The target is a ricin B lectin domain-containing protein from the fungus Rhizoctonia solani, and the sequence shown may be a single domain of it. The site consists mostly of loops, which present aromatic, polar and charged side chains to the second and third helices of a 65-residue minibinder.

Target sequence: MSISDGIYRIFNVGNEKYRLAFYDSDTVKANDSSNVKVEIKNVTSGQQIRFNDSGVNPSTSDWFGYNTNLKPNNRVIQRTNKQGLTGDNLLWAITSAGPEQYSIKVWNGDAAWTLPSNPGNPTDINLEPSGGKPEQLWKIEKA

Starting binder: LEEFLRELKKRYSKEEAQDMMFVFYRGARAGFEEYQELIGDNSPELEEAFRKVMNPIFETFYRIL

Structure prediction before any mutation:
């Protein structure tokens, strides 16, 4: 049931053309054309996720995170070292939600990775209360 | 840029071409940050200007490759 350590591509179930994309940005983006990969690593209390492409990634040292001290804290953050994020703020809870489908939530709360309705191209990924809607479901497939 | 990327697409796999893009970006970002330190300019305006150059390049990469 839990996802194994490895290298993956992540696509949105609610809008199947959208997948994670790398940009020079403080936040993690999605677009409709990227082929970038992420590393997912299980740790004692959840998962860590970062960009990883052919062993070279412009932001490889930064695990994705969230900042509970900012309001509103509603984006997946890419440049987490720059913001000084540590500990639980770099942890996710990836749980199965059906065949090859997953929910990705902050480790210590109910906020889930959510593709915006009517997304731009590229778009940020929002952190919104979990409601099981397709925009909060992600296809995570081995790369 | 587009003609260059189309040539890369002929010679390399999509994955190899994207890897080259990441290496190029990493070099450019590192050089930019070194220059900022050298001249003592950490302004948000300069950072935004760099991003306005780099991110359209990524857009073109994703569209062509």
């Amino acid at each position: 049931m839990s996802i194994s350590d490895g290298i993956y591509r992540i696509f949105n179930v609610g809008n199947e053309k959208y997948r994670l994309a790398f940009y020079d940005s403080d936040t993690v983006k999605a677009n409709d054309s990227s082929n970038v990969k992420v590393e997912i690593k299980n740790v004692t209390s959840g998962q860590q996720i970062r960009f990883n492409d052919s062993g070279v990634n412009p932001s490889t040292s930064d695990w994705f995170g969230y900042n509970t001290n900012l309001k509103p804290n509603n984006r997946v953050i890419q440049r987490t070292n720059k913001q000084g994020l540590t500990g639980d703020n770099l942890l996710w809870a990836i749980t199965s939600a059906g065949p090859e489908q997953y929910s990705i939530k902050v480790w210590n709360g109910d906020a889930a990775w959510t593709l915006p309705s009517n997304p731009g191209n590229p778009t940020d990924i929002n952190l919104e209360p979990s409601g099981g809607k397709p925009e909060q479901l992600w296809k995570i497939e081995k790369a | 840029l587009e003609e260059f990327l189309r040539e890369l697409k002929k010679r390399y796999s999509k994955e190899e071409a994207q890897d080259m893009m990441f290496v190029f970006y990493r070099g450019a970002r590192a050089g930019f940050e070194e220059y900022q330190e050298l001249i003592g300019d950490n302004s948000p305006e300069l950072e935004e200007a760099f991003r306005k150059v780099m991110n359209p390049i990524f857009e073109t990469f994703y569209r062509i490759l």

All structures and binding outcomes described here come from computation, and none has been measured. Each mutant is made from the best design so far, the incumbent, and compared with it.

## Mutant 1: positions 26 and 50

The binder substitutions are arginine 26 to aspartate and phenylalanine 50 to proline. Arg26, in helix 2, has no stable partner on the target, while Phe50, in helix 3, grazes target Asp24. The result is a predicted loss. Asp26 hydrogen-bonds to target Thr60, and Pro50 makes no lasting contact. Proline may disturb helix 3, though either substitution could be responsible.

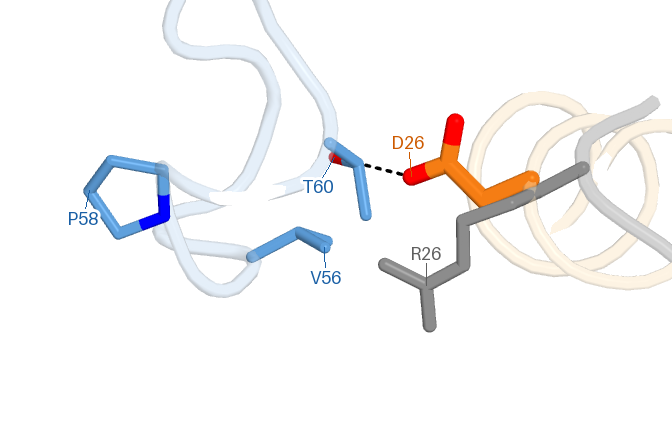
Arginine 26 to aspartate near target Val56, Pro58 and Thr60, with the old side chain gray, the new one orange and target residues blue. Dashes in these pictures mark polar contacts in a single prediction; the text follows the consensus of the predictions, so the two can differ.

## Mutant 2: positions 50 and 59

Helix 3 takes phenylalanine 50 to arginine and glutamate 59 to histidine. Phe50 brushes target Asp24, and Glu59 lies against target Tyr23 and hydrogen-bonds to it. Predicted binding is essentially unchanged. Arg50 forms a salt bridge with target Asp24 but approaches the like charge of target Arg79, while His59 touches target Tyr23 and Pro122 without the hydrogen bond. Binder Arg29 and Glu47 lose salt bridges, so the effects may cancel.

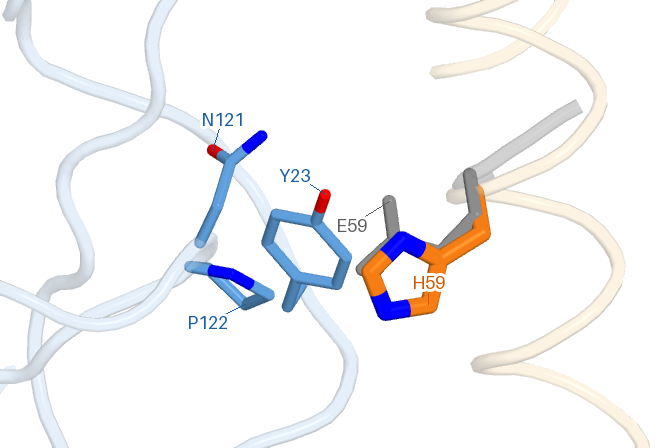
Glutamate 59 to histidine, with target Tyr23, Asn121 and Pro122.

## Mutant 3: position 18

The substitution is glutamine 18 to tyrosine, in helix 2, where Gln18 rests on target Asn35. A large predicted gain follows, and this mutant becomes the incumbent. Tyr18 packs against target Asn35 and Val36 and hydrogen-bonds to the Asn35 backbone. The ring probably covers more of the loop while holding its hydroxyl within reach of the main chain.

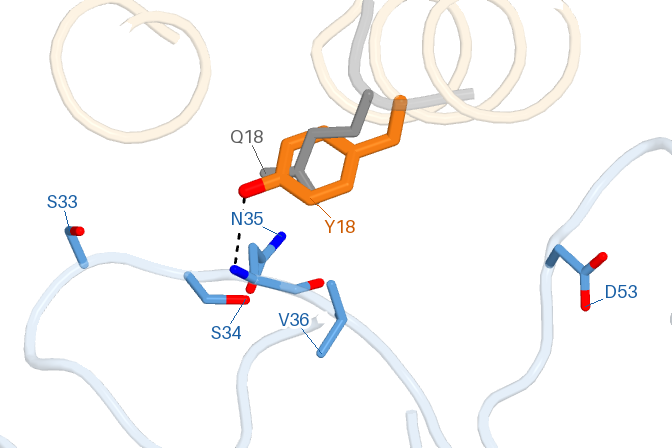
Glutamine 18 to tyrosine beside target Ser33 through Val36 and Asp53.

## Mutant 4: position 14

Changing lysine 14 to threonine shortens a helix 2 side chain that leans on target Asn35. There is no clear predicted gain or loss, so the incumbent stays. Thr14 only just reaches Asn35, which suggests that the lysine's contact contributes little.

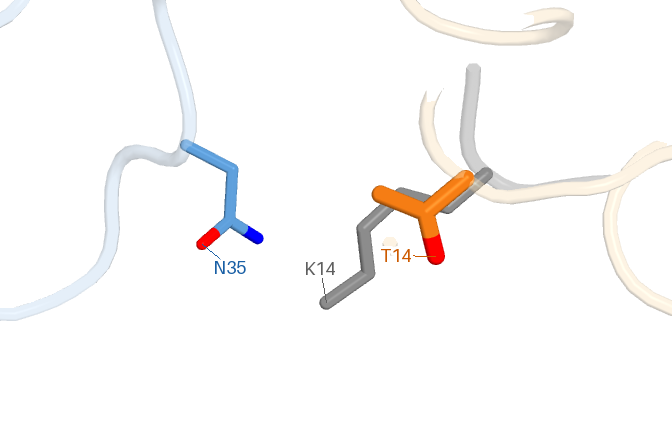
Lysine 14 to threonine beside target Asn35.

## Mutant 5: position 18

Next comes tyrosine 18 to histidine, replacing the ring that covers target Asn35 and Val36 and bonds to the Asn35 backbone. The predicted loss is large. His18 still touches Asn35 but gives up the hydrogen bond and Val36, while binder Arg26 picks up contact with target Asp53. Histidine, although aromatic, is probably too short for this job.

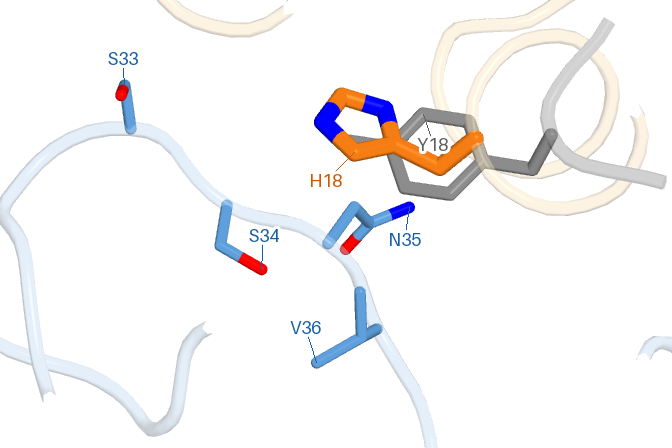
Tyrosine 18 to histidine beside target Ser33 through Val36.

## Mutant 6: position 50

Phenylalanine 50 to tyrosine adds a hydroxyl to a ring that, in this incumbent, sits against target Asp24. It brings a predicted loss. Tyr50 hydrogen-bonds to Asp24, and binder Tyr25 stops doing so. The new hydroxyl may be displacing a better-placed partner for that carboxylate.

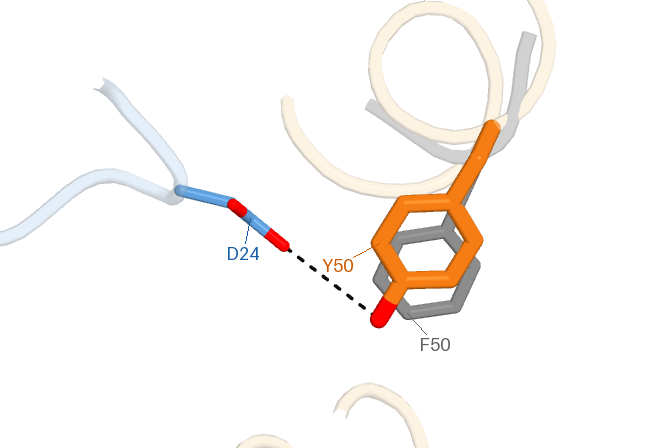
Phenylalanine 50 to tyrosine beside target Asp24.

## Mutant 7: positions 54 and 59

Methionine 54 to isoleucine is paired with glutamate 59 to aspartate, both in helix 3. Met54 scarcely reaches target Asp24, and Glu59 touches and hydrogen-bonds to target Tyr23. Together they give a predicted gain, and both are carried forward. Ile54 settles against Asp24, while Asp59 keeps the Tyr23 interactions with a shorter side chain. Closer packing or reduced flexibility could help, but neither substitution is tested alone.

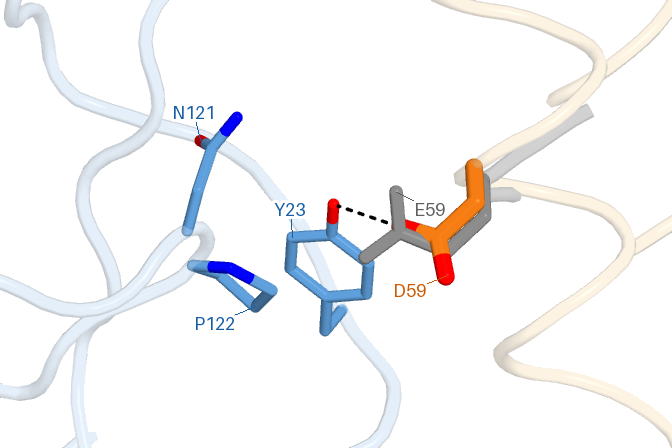
Glutamate 59 to aspartate, with target Tyr23, Asn121 and Pro122.

## Mutant 8: position 51

Arginine 51 to alanine truncates a helix 3 residue that forms salt bridges with target Asp24 and Asp26, bonds to the Asp24 backbone and touches target Ser25. The prediction stays about level, and Arg51 is retained. Ala51 merely skims Asp24. Binder Glu33 and Glu47 lose their salt bridges to target Arg79, while binder Arg26 gains a bond to the backbone of target Asp53. Repulsion between Arg51 and nearby Arg79 may offset the arginine's attractions.

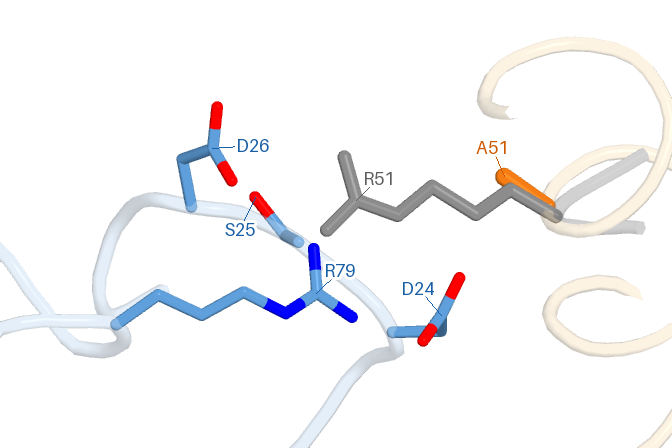
Arginine 51 to alanine, with target Asp24, Ser25, Asp26 and Arg79.

## Mutant 9: position 65

Leucine 65 to valine alters the binder's last residue, which has no persistent contact with the target. The outcome is a predicted gain, and Val65 joins the incumbent. Valine makes no such contact either, so the interface does not explain the result.

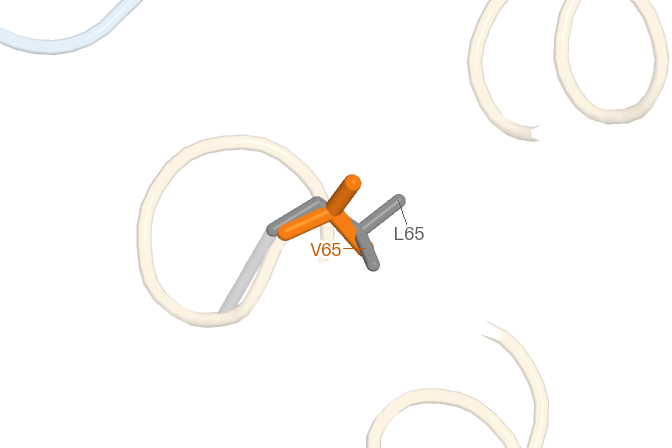
Leucine 65 to valine, with no target residue near enough to draw.

## Mutant 10: positions 13 and 18

This mutant combines serine 13 to threonine with tyrosine 18 to histidine. Ser13 lies in a binder loop without a regular target partner, whereas Tyr18 engages target Asn35 and Val36. The pair produces a predicted loss. Thr13 remains unengaged, His18 again lacks the backbone bond and Val36, and binder Asp19 now sits near the like charge of target Asp53. Given mutant 5, histidine is the likely cause.

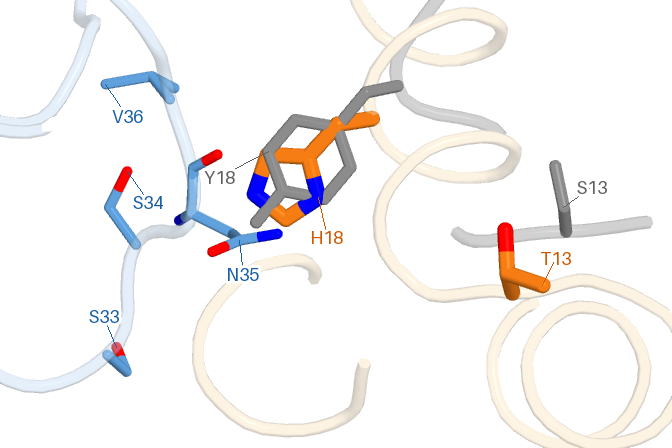
Tyrosine 18 to histidine and serine 13 to threonine, with target Ser33 through Val36.

## Mutant 11: position 26

The substitution is arginine 26 to glutamine. In the current incumbent, Arg26 forms a salt bridge with target Asp53, touches target Asn57 and hydrogen-bonds to target Thr60. Predicted binding hardly moves, and the incumbent stands. Gln26 has only a glancing contact with target Val56. The arginine's interactions, absent from the starting model, appear dispensable.

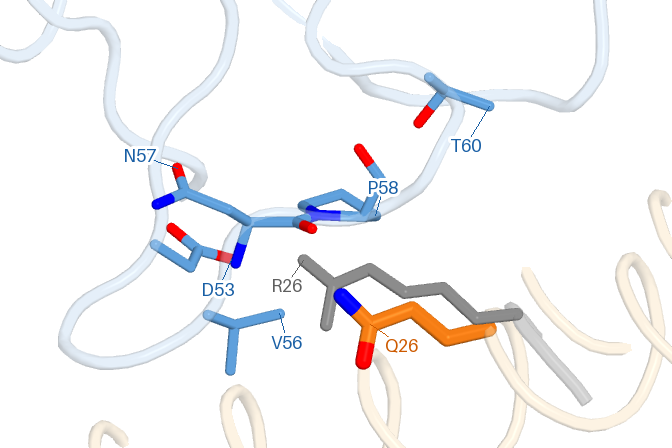
Arginine 26 to glutamine, with target Asp53, Val56, Asn57, Pro58 and Thr60.

## Mutant 12: position 62

Tyrosine 62 to phenylalanine removes a hydroxyl in helix 3. Tyr62 hydrogen-bonds to the backbone of target Phe22 and nestles among target Tyr23, Ser33, Ser34 and Val36. A loss is predicted. Phe62 touches target Phe22, Tyr23 and Ser34 but cannot make the hydrogen bond, which probably anchors the ring between these loops.

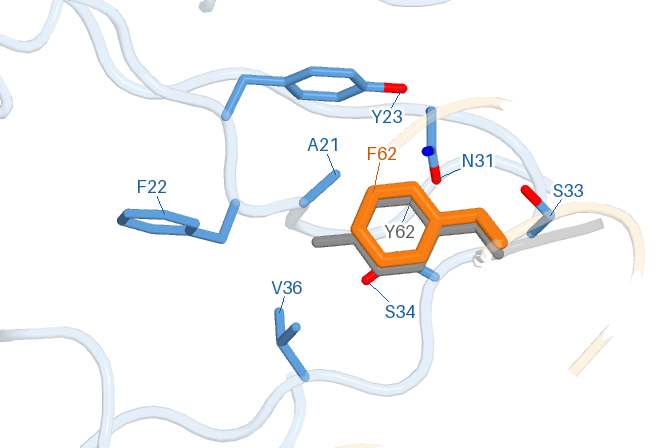
Tyrosine 62 to phenylalanine among target residues including Phe22, Tyr23, Ser33, Ser34 and Val36.

## Mutant 13: position 55

Asparagine 55 to isoleucine replaces a helix 3 amide that contacts target Tyr23 and Asp24 and bonds to the Asp24 backbone. This registers as a predicted loss. Ile55 keeps only Tyr23, and binder Phe50 and Ile54 also lose their packing against Asp24. The amide's hydrogen bond may hold this stretch of helix to the loop.

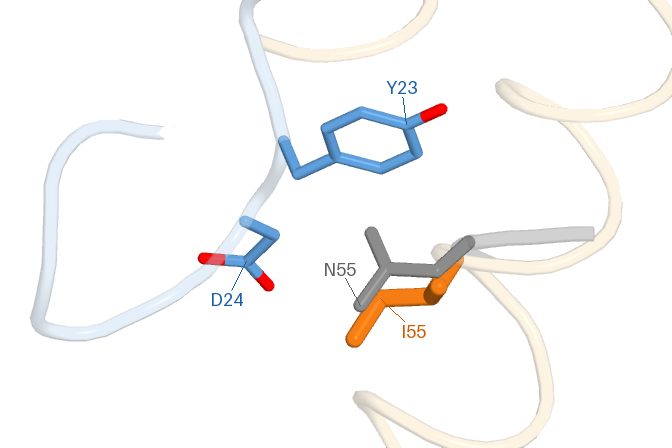
Asparagine 55 to isoleucine beside target Tyr23 and Asp24.

## Mutant 14: positions 50 and 58

Helix 3 receives phenylalanine 50 to aspartate and phenylalanine 58 to tyrosine. Phe50 rests on target Asp24, and Phe58 on target Phe22 and Tyr23. The mutant shows a large predicted loss. Tyr58 keeps the same neighbors, but Asp50 puts negative charge beside Asp24, and binder Tyr62 loses touch with target Ser33 and Val36. Repulsion is a plausible cause, although the added hydroxyl cannot be excluded.

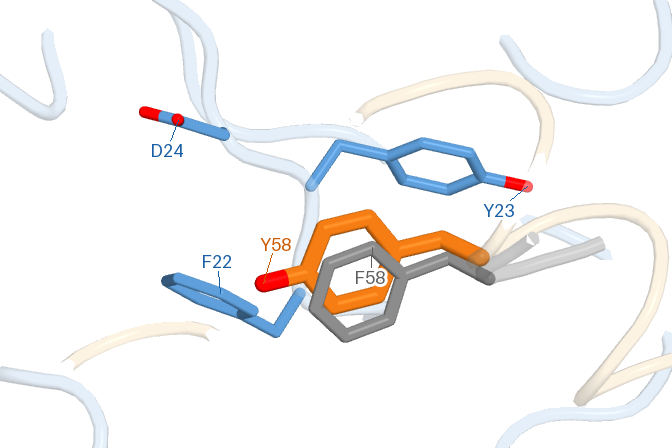
Phenylalanine 58 to tyrosine, with target Phe22, Tyr23 and Asp24.

## Mutant 15: position 25

Tyrosine 25 to isoleucine changes a helix 2 residue that lies against target Phe22 and Asp24 and hydrogen-bonds to the latter. The prediction is a loss. Ile25 holds no stable contact, and binder Phe50 no longer packs against Asp24. Isoleucine has no hydroxyl and probably lacks the reach.

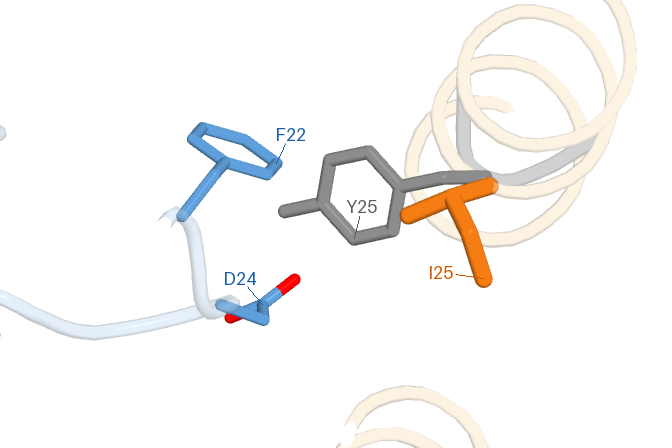
Tyrosine 25 to isoleucine, with target Phe22 and Asp24.

## Mutant 16: position 25

Tyrosine 25 to leucine replaces the same partner of target Phe22 and Asp24. It leads to a predicted loss. Leu25 also fails to engage the target, and new contacts from binder Arg26 to target Phe22 and Ser61 do not compensate. Because leucine suits helices well, the missing ring and hydroxyl explain both results better than helix stability does.

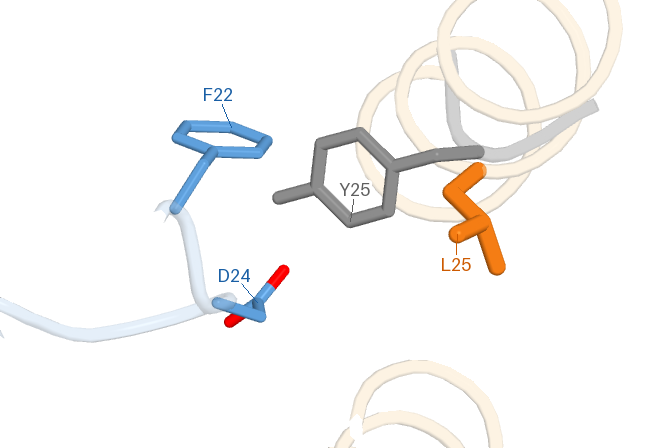
Tyrosine 25 to leucine, with target Phe22 and Asp24.

## Mutant 17: positions 4 and 58

Phenylalanine 4 to leucine accompanies phenylalanine 58 to leucine. Phe4, in helix 1, has no consistent target contact, while Phe58 meets target Phe22 and Tyr23. Predicted binding is about the same, so neither substitution is kept. Leu4 stays off the interface, and Leu58 reaches both target rings, suggesting that hydrophobic bulk may suffice there.

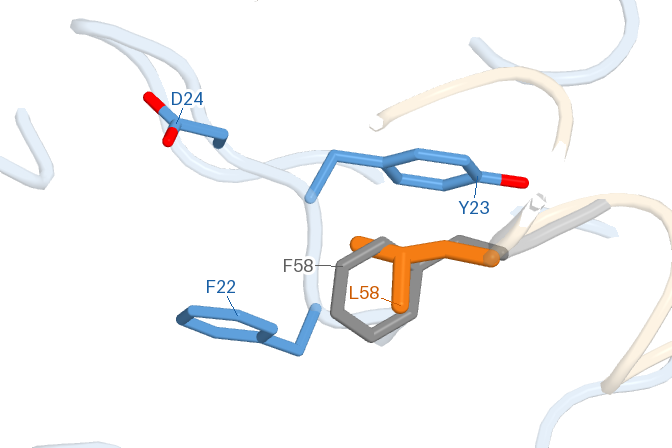
Phenylalanine 58 to leucine, with target Phe22, Tyr23 and Asp24.

## What this target wants from a binder

The best design in the series is mutant 9, a large predicted gain over the start. It carries glutamine 18 to tyrosine, methionine 54 to isoleucine, glutamate 59 to aspartate and leucine 65 to valine.

Final binder: LEEFLRELKKRYSKEEAYDMMFVFYRGARAGFEEYQELIGDNSPELEEAFRKVINPIFDTFYRIV

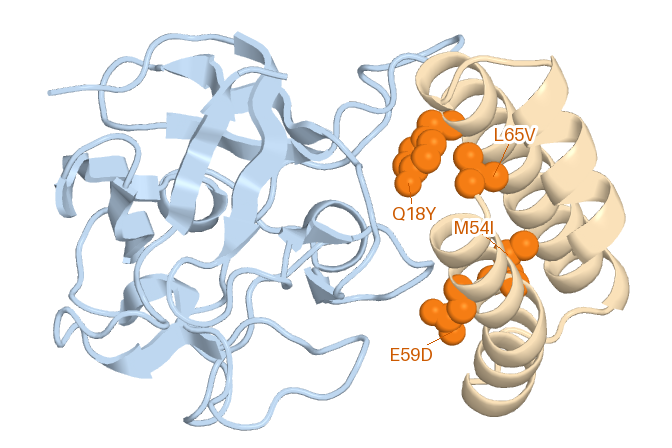
The final complex, with the target pale blue, the binder pale orange and side chains that differ from the start as orange spheres.

The predictions favor side chains that both pack against the target's loops and hydrogen-bond to them, often to the backbone. Binder Tyr18 does this at target Asn35, Tyr25 and Asn55 at target Asp24, and Tyr62 around target Phe22. Every replacement that removes one of these bonds brings a predicted loss, even when a ring remains.

Around these anchors, the predictions favor hydrophobic packing from the binder: phenylalanine at 50, and phenylalanine or perhaps leucine at 58. Ile54 and Asp59 are favored as a pair, and Val65 for reasons the contacts do not reveal. Binder Lys14, Arg26 and Arg51 can each be replaced with little predicted effect, so a salt bridge in a model need not mark an important position.

The choices to avoid in the binder are histidine at 18, aliphatic residues at 25 or 55, and loss of the hydroxyl at 62. Tyrosine is disfavored at 50, and aspartate and proline are suspect there, though each is tested only alongside another substitution.